# Redesigning a minibinder against an Id-2-related protein

The surface our binder covers combines a hydrophobic patch on a helix, an adjoining loop rich in hydrogen-bonding groups, and the edges of neighbouring helices. It belongs to a DNA-binding protein inhibitor Id-2-related protein from Gammaproteobacteria.

The target sequence, possibly a single domain: MHYTEEQTAELNILIFYSVKTNDQGIKIHSTAPSEKIAAVQRLFEKGLVTHKDGGYLTELGLKAAEHAQSLILMLAPHKHSIAS

The starting 93-residue minibinder: SLSSKLSKKQRKTIKKFENALDDILQNPDDAEKKEGFAKLYGDLNAYYDGLEEIEFKDDDEKARTKAAQNLVTKIQNELMEGAAEYLAYLASQ

The predicted pose of the binder on its target:
């Protein structure tokens, strides 16, 4: 059992919310890659984002995005793993 | 290719976005890089919204507009993936 490509696509969208400006939602346009369109739709179906094409994080979505960012930070290479 | 379908003005604008993304990805300053991703994402959406409001006069204008939309979302996808990779990198500092 391993992380799926679908789960990775969803996590990448959730993490991007931490980068965007505070007054702007996310919109996955109809010309975006099909896998990103499907990923944001799955996030909406799970109650993590406000609209089928993104929008804002819900309360549950905010928690999920925080966990995703924390996990990436914890799994990133530690400073001591960098060659001197 | 999609860029060959663009008007000269559209091609210049798309090139400007591509260069802006490259500059953000190469910027070593963490705060500027994050701010850059956010600003460019907004600029891409504003441009896309303008393209959606065009009432097409003919099939050529429709094709040029769709090509520009496809390139904008291609750049947006690359931006989102680059931002995610960059957030993972920050923990290594």
């Amino acid at each position: 059992m391993h992380y799926t490509e679908e789960q990775t696509a969803e996590l990448n969208i959730l993490i991007f919310y931490s980068v965007k400006t505070n007054d702007q939602g996310i919109k996955i346009h109809s010309t975006a890659p099909s896998e990103k369109i499907a990923a944001v739709q799955r996030l909406f179906e799970k109650g993590l984002v406000t609209h089928k094409d993104g929008g804002y994080l819900t309360e549950l979505g905010l928690k999920a995005a925080e966990h995703a960012q924390s996990l990436i930070l914890m799994l990133a290479p530690h400073k001591h793993s960098i060659a001197s | 290719s999609l860029s060959s379908k663009l008007s000269k003005k559209q091609r210049k604008t798309i090139k400007k976005f591509e260069n802006a993304l490259d500059d953000i990805l190469q910027n070593p300053d963490d705060a500027e890089k994050k701010e850059g991703f956010a600003k460019l994402y907004g600029d891409l959406n504003a441009y896309y919204d303008g393209l959606e409001e065009i009432e097409f006069k003919d099939d050529d204008e429709k094709a040029r507009t769709k090509a520009a939309q496809n390139l904008v979302t291609k750049i947006q996808n690359e931006l989102m993936e680059g931002a995610a990779e960059y957030l993972a990198y920050l923990a290594s500092q």

The binder's second helix runs from the target's Phe16 and Val19 along the loop to Thr31. Its third helix also touches these residues, and reaches the target's Lys36 and Leu73.

Every structure and outcome here is a computed prediction, untested by experiment. All mutations are in the binder. Each variant is built on the best design so far, the reference, and replaces it only by coming out ahead.

## A38Y, N77V and A88M

Binder Ala38 grazes the target's Val19 and Lys20, Asn77 touches its Pro33 and hydrogen-bonds to Lys36, and Ala88 brushes Ile72 and Ala76. What happens when both alanines grow and the asparagine turns hydrophobic?

Prediction: The variant comes out far behind, with no reliable docked arrangement. Crowding or the loss of a polar partner for Lys36 could be responsible.

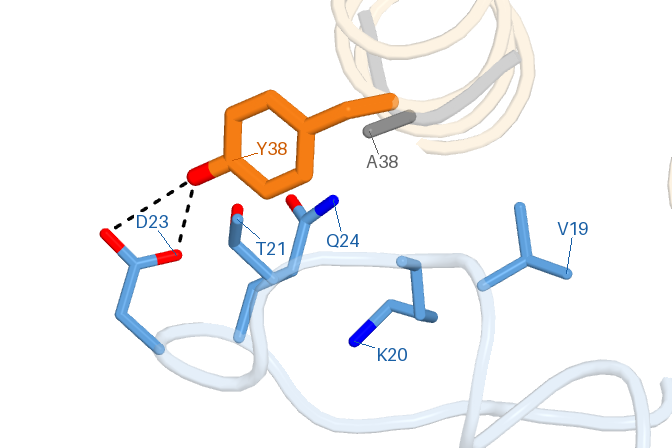
A38Y near target Val19, Lys20 and Thr21, with the old side chain gray, the new one orange and target residues blue. Each close-up shows one of several predicted models, with close polar atoms joined by dashes; the text follows the consensus of the predictions, so the two can differ.

## Y41F and Q69T

Binder Tyr41 rests against the target's Phe16 and Ile26 and hydrogen-bonds to the Lys27 backbone. Binder Gln69 bonds through its own backbone to target Thr31. Can we drop the hydroxyl and shorten the glutamine?

Prediction: Binding is expected to be much weaker, and the binder cannot be placed with confidence. Phenylalanine cannot make the hydroxyl's bond, and branched threonine may strain the helix.

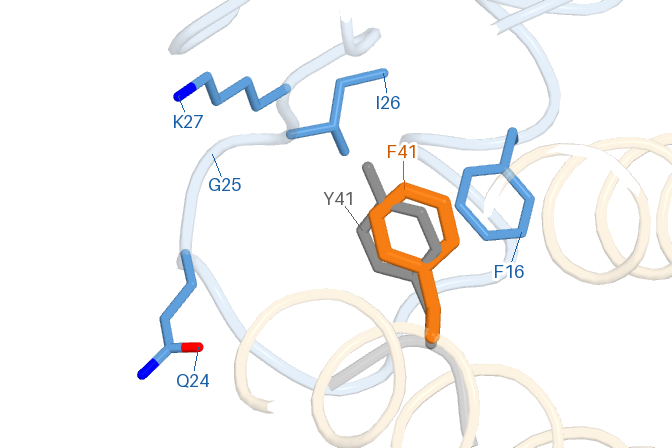
Y41F beside target Phe16, Ile26 and Lys27.

## Y41V and N45T

One turn beyond Tyr41 on the second helix, binder Asn45 hydrogen-bonds to target His29. Will smaller, branched residues serve at both positions?

Prediction: This pair falls behind. Val41 still touches the target's Phe16 and Ile26, and Thr45 meets Lys27, but both original hydrogen bonds vanish. The binder's hold on Thr31 also thins, suggesting a looser grip along the loop.

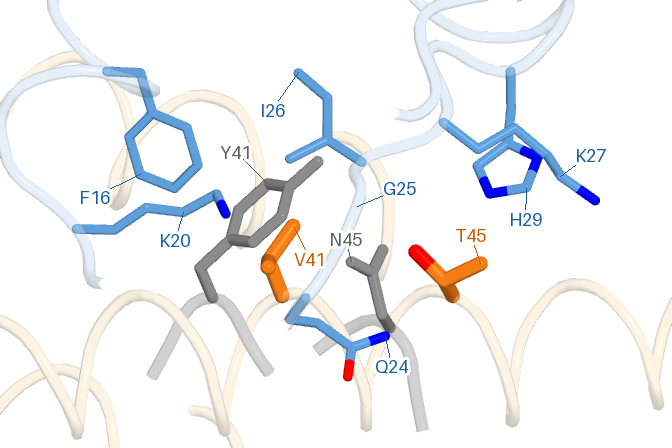
Y41V and N45T near target Phe16, Ile26, Lys27 and His29.

## N45A and K66Q

Binder Asn45 bonds to target His29, while Lys66, on the third helix, only skims target Thr31. How do alanine and glutamine fare here?

Prediction: The variant is predicted to bind more weakly. Neither new residue keeps a steady contact, and binder Gln69 and Asn70 let go of Thr31. Losing the His29 bond is a plausible cause, though it is not tested alone.

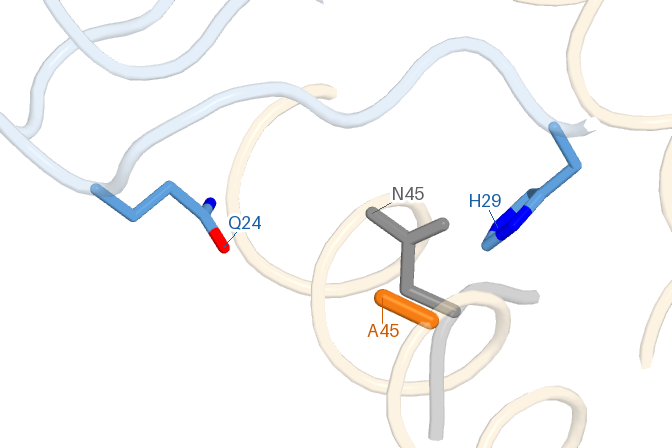
N45A near target Gln24 and His29.

## K34Q and L87Q

Binder Lys34 bonds to the target's Ser18 backbone and touches Val19, while Leu87 lies against its Ile15 and Val19. What does glutamine offer at each?

Prediction: Weaker binding is expected. Gln34 makes only glancing contact, and Gln87 trades hydrophobic packing for a hydrogen bond to target Gln69. That bond probably cannot repay the contacts given up.

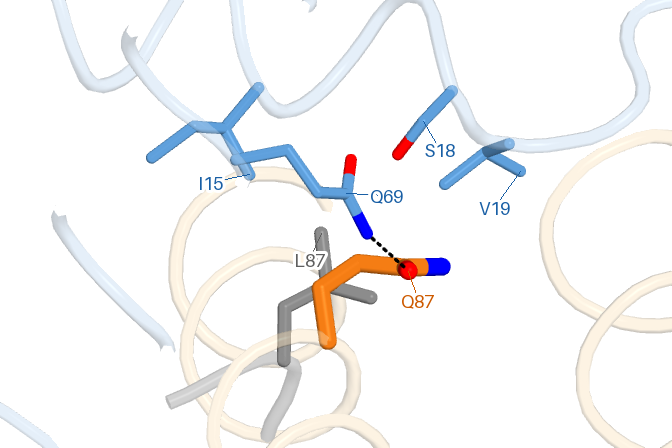
L87Q among target Ile15, Ser18, Val19 and Gln69.

## S3E

Binder Ser3 sits in a loop near the start of the chain, with no steady target contact. Does a negative charge there matter?

Prediction: The two designs come out about level, so the reference stays. Glu3 also finds no partner, presumably being too far from the interface.

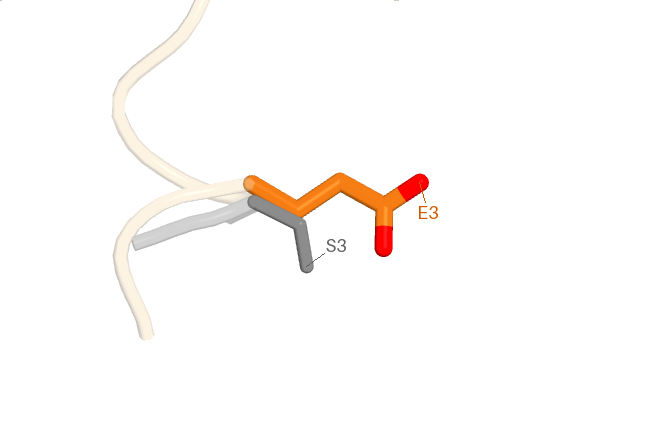
S3E, with no target residue close enough to draw.

## Y41F

Back to binder Tyr41, with its ring on the target's Phe16 and Ile26 and its bond to the Lys27 backbone. What if only the hydroxyl goes?

Prediction: The variant comes out behind. Phe41 keeps the packing but loses the bond, and a new salt bridge from binder Glu52 to Lys27 does not compensate. The hydroxyl seems to help anchor the loop. The earlier pairing fares worse still, which implicates Q69T or the combination.

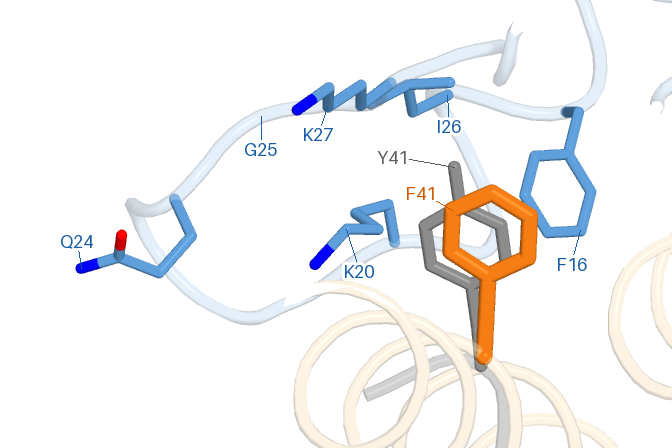
Y41F near target Phe16, Ile26 and Lys27.

## A38S, N70L and Y89S

Binder Ala38 lightly meets the target's Val19 and Lys20, Asn70 touches its Thr31, and Tyr89 has no steady partner. What do two serines and a leucine bring?

Prediction: This variant is predicted to bind more tightly and becomes the reference. Ser38 hydrogen-bonds to the backbone and side chain of target Thr21, Leu70 keeps the Thr31 contact, and Ser89 stays unengaged. A small hydroxyl reaching the loop is an attractive explanation, but the three mutations share the credit.

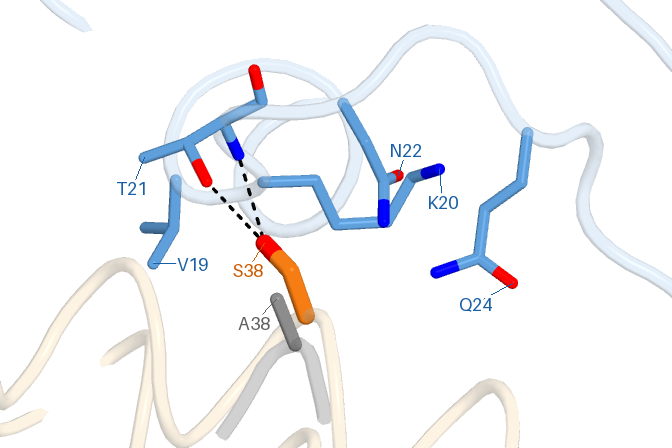
A38S beside target Val19, Lys20 and Thr21.

## N77D and A84N

On the binder's third helix, Asn77 touches target Pro33 and bonds to Lys36, while Ala84 just reaches the target's Asn12, Ile15 and Ile72. How does the interface take a charge at one and an amide at the other?

Prediction: The pair comes out ahead and is carried forward. Asp77 forms a salt bridge with Lys36, giving up Pro33, while Asn84 remains in light contact. Charge pairing likely helps, although neither mutation is isolated.

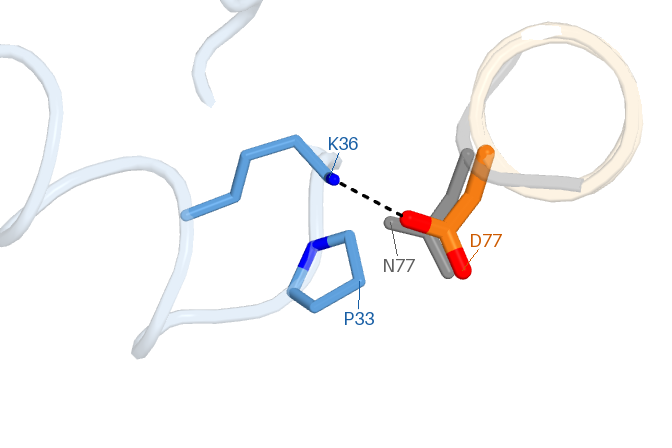
N77D beside target Pro33 and Lys36.

## Y48L

Binder Tyr48 leans on target His29 and hydrogen-bonds to Thr31. Can leucine do the job?

Prediction: Modelled binding is weaker. Leu48 still touches His29 but cannot bond to Thr31. Binder Asp49 replaces Asn45 as the histidine's hydrogen-bond partner, and Thr73 loses some packing. The tyrosine may organize this stretch of the interface.

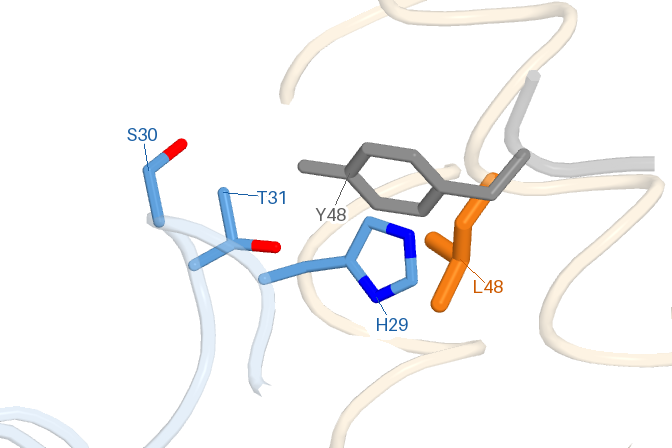
Y48L near target His29, Ser30 and Thr31.

## T73S

Binder Thr73 nestles among the target's His29, Thr31 and Ala32, bonding to the backbone and side chain of Thr31. How much does its methyl group matter?

Prediction: There is little change, and the reference stays. Ser73 touches only Thr31 but keeps a hydrogen bond to it, so the hydroxyl may be the more useful part.

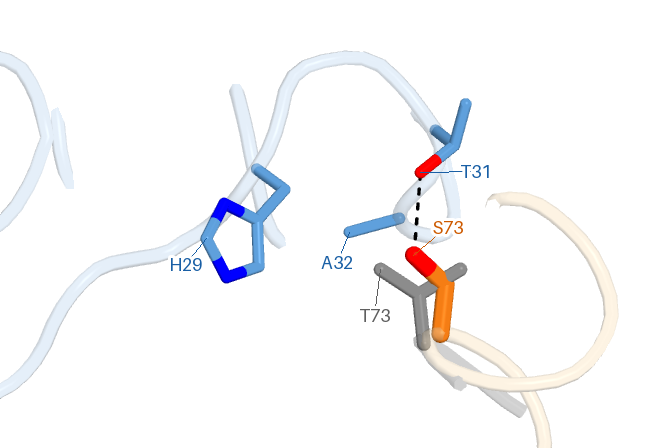
T73S beside target His29, Thr31 and Ala32.

## L87Y

In the current reference, binder Leu87 rests on target Ile15. What happens with a larger, aromatic side chain?

Prediction: Tighter binding is predicted, and this is the new reference. Tyr87 leaves Ile15 and spreads across the target's Ser18, Gln69, Ile72 and Leu73, while binder Asn84 gains a bond to the Phe16 backbone. The ring probably covers this partly hydrophobic surface better than leucine or glutamine can.

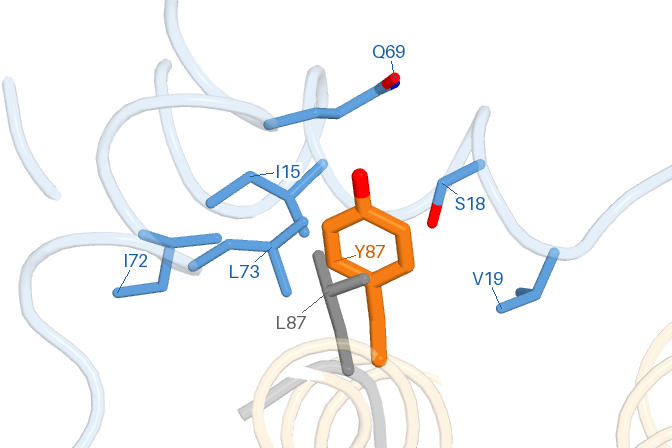
L87Y among target Ile15, Ser18, Gln69, Ile72 and Leu73.

## E52Q

Binder Glu52, on the second helix, only brushes target Lys27. Is its charge contributing?

Prediction: The variant roughly ties with the reference and is not kept. Gln52 has no steady contact, and such a marginal charge pairing apparently adds little.

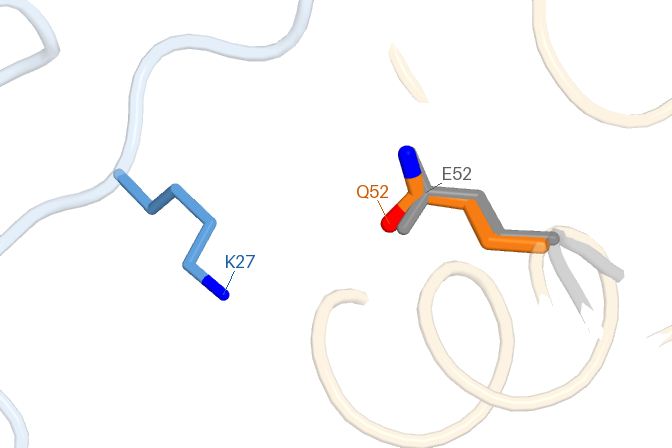
E52Q near target Lys27.

## E35D, A67E and N84D

Binder Glu35 and Ala67 have no steady partners. Asn84 now bonds to the backbones of target Asn12 and Phe16 and touches Ile15 and Phe16. What follows from these acidic replacements?

Prediction: The variant lands far behind. Asp35 and Glu67 remain unengaged. Asp84 touches Asn12 and forms a salt bridge with target Lys36, but loses the backbone bonds. The new charge pair may come at the cost of shifting the binder.

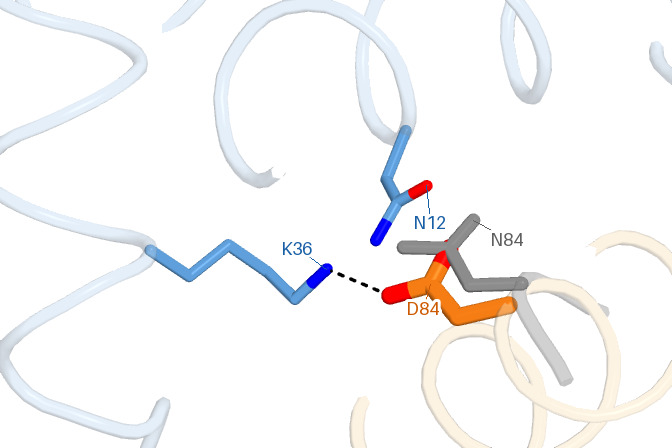
N84D near target Asn12 and Lys36, with the old binder laid onto the new pose.

## Y48T, N84H and S89Q

Binder Tyr48 holds the target's His29 and Thr31, Asn84 bonds to its helical backbone, and Ser89 is free. Can threonine, histidine and glutamine stand in?

Prediction: Far weaker binding is expected, and no trustworthy complex emerges. Disturbing two separate anchors at once is a likely reason, though we cannot divide the blame.

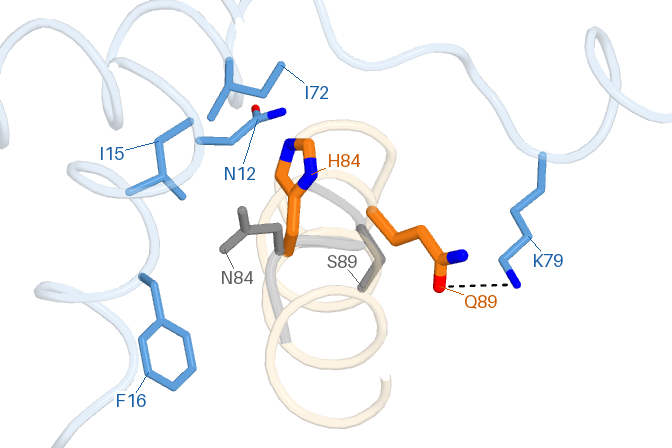
N84H and S89Q near target Asn12, Ile15, Phe16, Ile72 and Lys79.

## N84D

Binder Asn84 sits against target Ile15 and Phe16, bonding to the Asn12 and Phe16 backbones. What does aspartate do on its own?

Prediction: It comes out behind, though less so than the triple variant containing it. Asp84 touches Asn12 and Ile15 and keeps the Phe16 bond, but loses the one to Asn12. Aspartate lacks the amide's hydrogen-bond donor, and its charge probably suits this hydrophobic neighbourhood poorly.

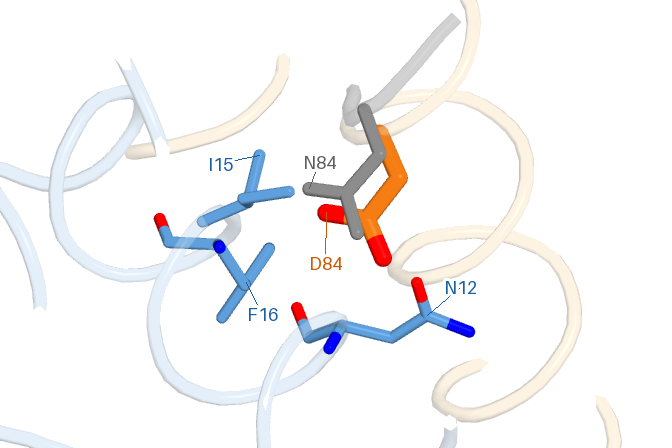
N84D beside target Asn12, Ile15 and Phe16.

## Q76H

Binder Gln76, on the third helix, makes slight contact with target His29. What if it becomes a histidine too?

Prediction: The variant is predicted to bind much more weakly. His76 hardly engages His29 either, and binder Asn45 loses its bond to that residue. The stiffer ring may disturb the local arrangement, but the contacts do not fully explain so large a drop.

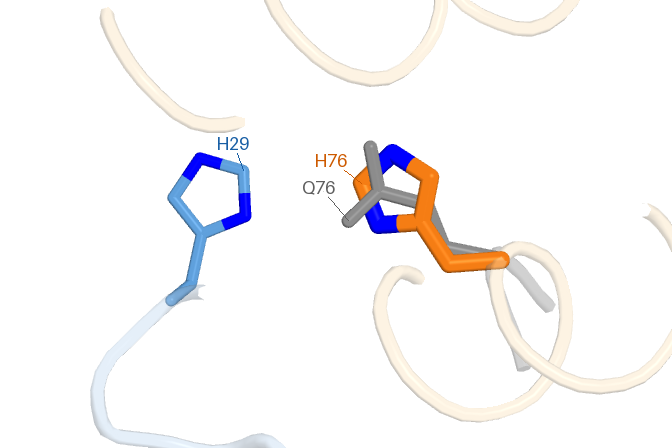
Q76H near target His29.

## Y41M and G42D

Binder Tyr41 spans the target's Phe16, Ile26 and Lys27, while Gly42 just grazes its Gln24. How do a flexible chain and an acid compare?

Prediction: They come out far behind. Asp42 forms a salt bridge with target Lys20, bonds to Asn22 and touches Gln24, but Met41 retains only Phe16. The added polar contacts seem unable to replace the tyrosine, and may carry costs of their own.

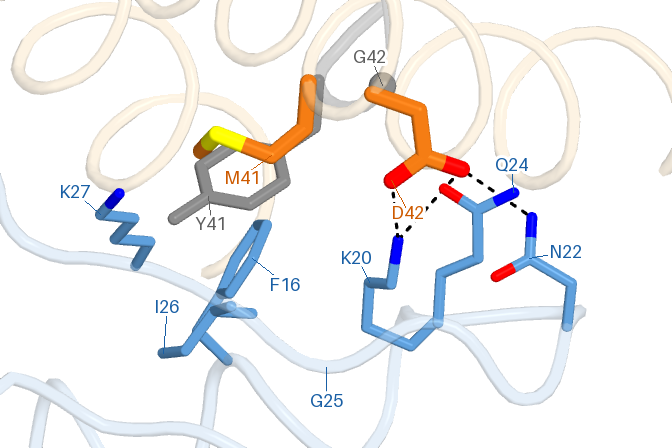
Y41M and G42D near target Phe16, Lys20, Asn22, Gln24, Ile26 and Lys27.

## Q69H, D77W and M80L

Binder Gln69 bonds through its backbone to target Thr31, Asp77 pairs with Lys36, and Met80 lies among Phe16, Ile28 and Lys36. What do histidine, tryptophan and leucine make of these sites?

Prediction: Computed binding is much weaker. Trp77 covers the target's Ile28, Ala32, Pro33 and Lys36, but the salt bridge is gone. Leu80 reaches only Phe16, and His69 loses the Thr31 bond. Extra bulk apparently cannot offset these combined losses.

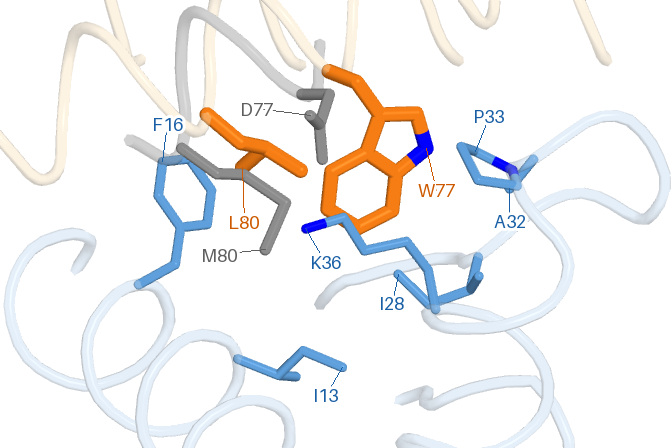
D77W and M80L near target Phe16, Ile28, Ala32, Pro33 and Lys36.

## The final design

The best design is the L87Y variant, which also carries A38S, N70L, Y89S, N77D and A84N. It comes out far ahead of the start in the prediction, with a confidently modelled interface.

Its sequence: SLSSKLSKKQRKTIKKFENALDDILQNPDDAEKKEGFSKLYGDLNAYYDGLEEIEFKDDDEKARTKAAQLLVTKIQDELMEGANEYYASLASQ

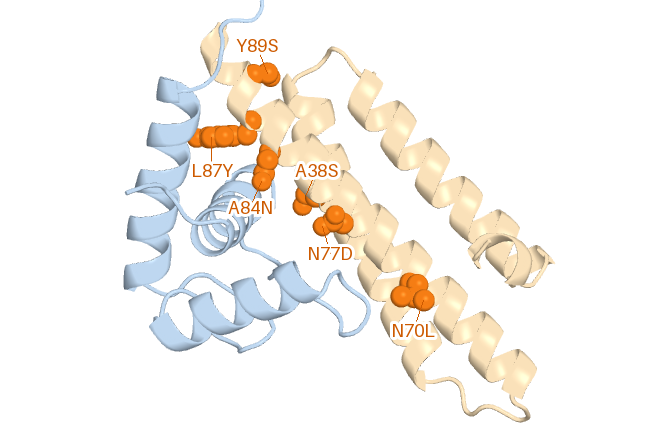
The final complex, with the target pale blue, the binder pale orange and side chains that differ from the start as orange spheres.

## What this target wants

Along the target's loop, the predictions favor well-placed hydrogen bonds. Binder Tyr41 joins packing against Phe16 and Ile26 to a bond with the Lys27 backbone, and Tyr48 joins His29 to Thr31. A small hydroxyl, threonine or serine, suits binder position 73. Ser38 facing target Thr21 and Asn45 facing His29 also look useful, though neither is tested alone.

On the target's helices, the predictions favor covering Phe16, as binder Leu79, Met80 and Ala83 do. They prefer a neutral amide at binder position 84 and a tyrosine at 87, against target Ile72 and Leu73. An acid at binder position 77, opposite Lys36, appears suitable, with credit shared.

The predictions argue against replacing Tyr41 or Tyr48, putting aspartate at 84 or histidine at 76, and trading established anchors for new salt bridges or bulk. Charge changes at binder positions 3 and 52 make little difference.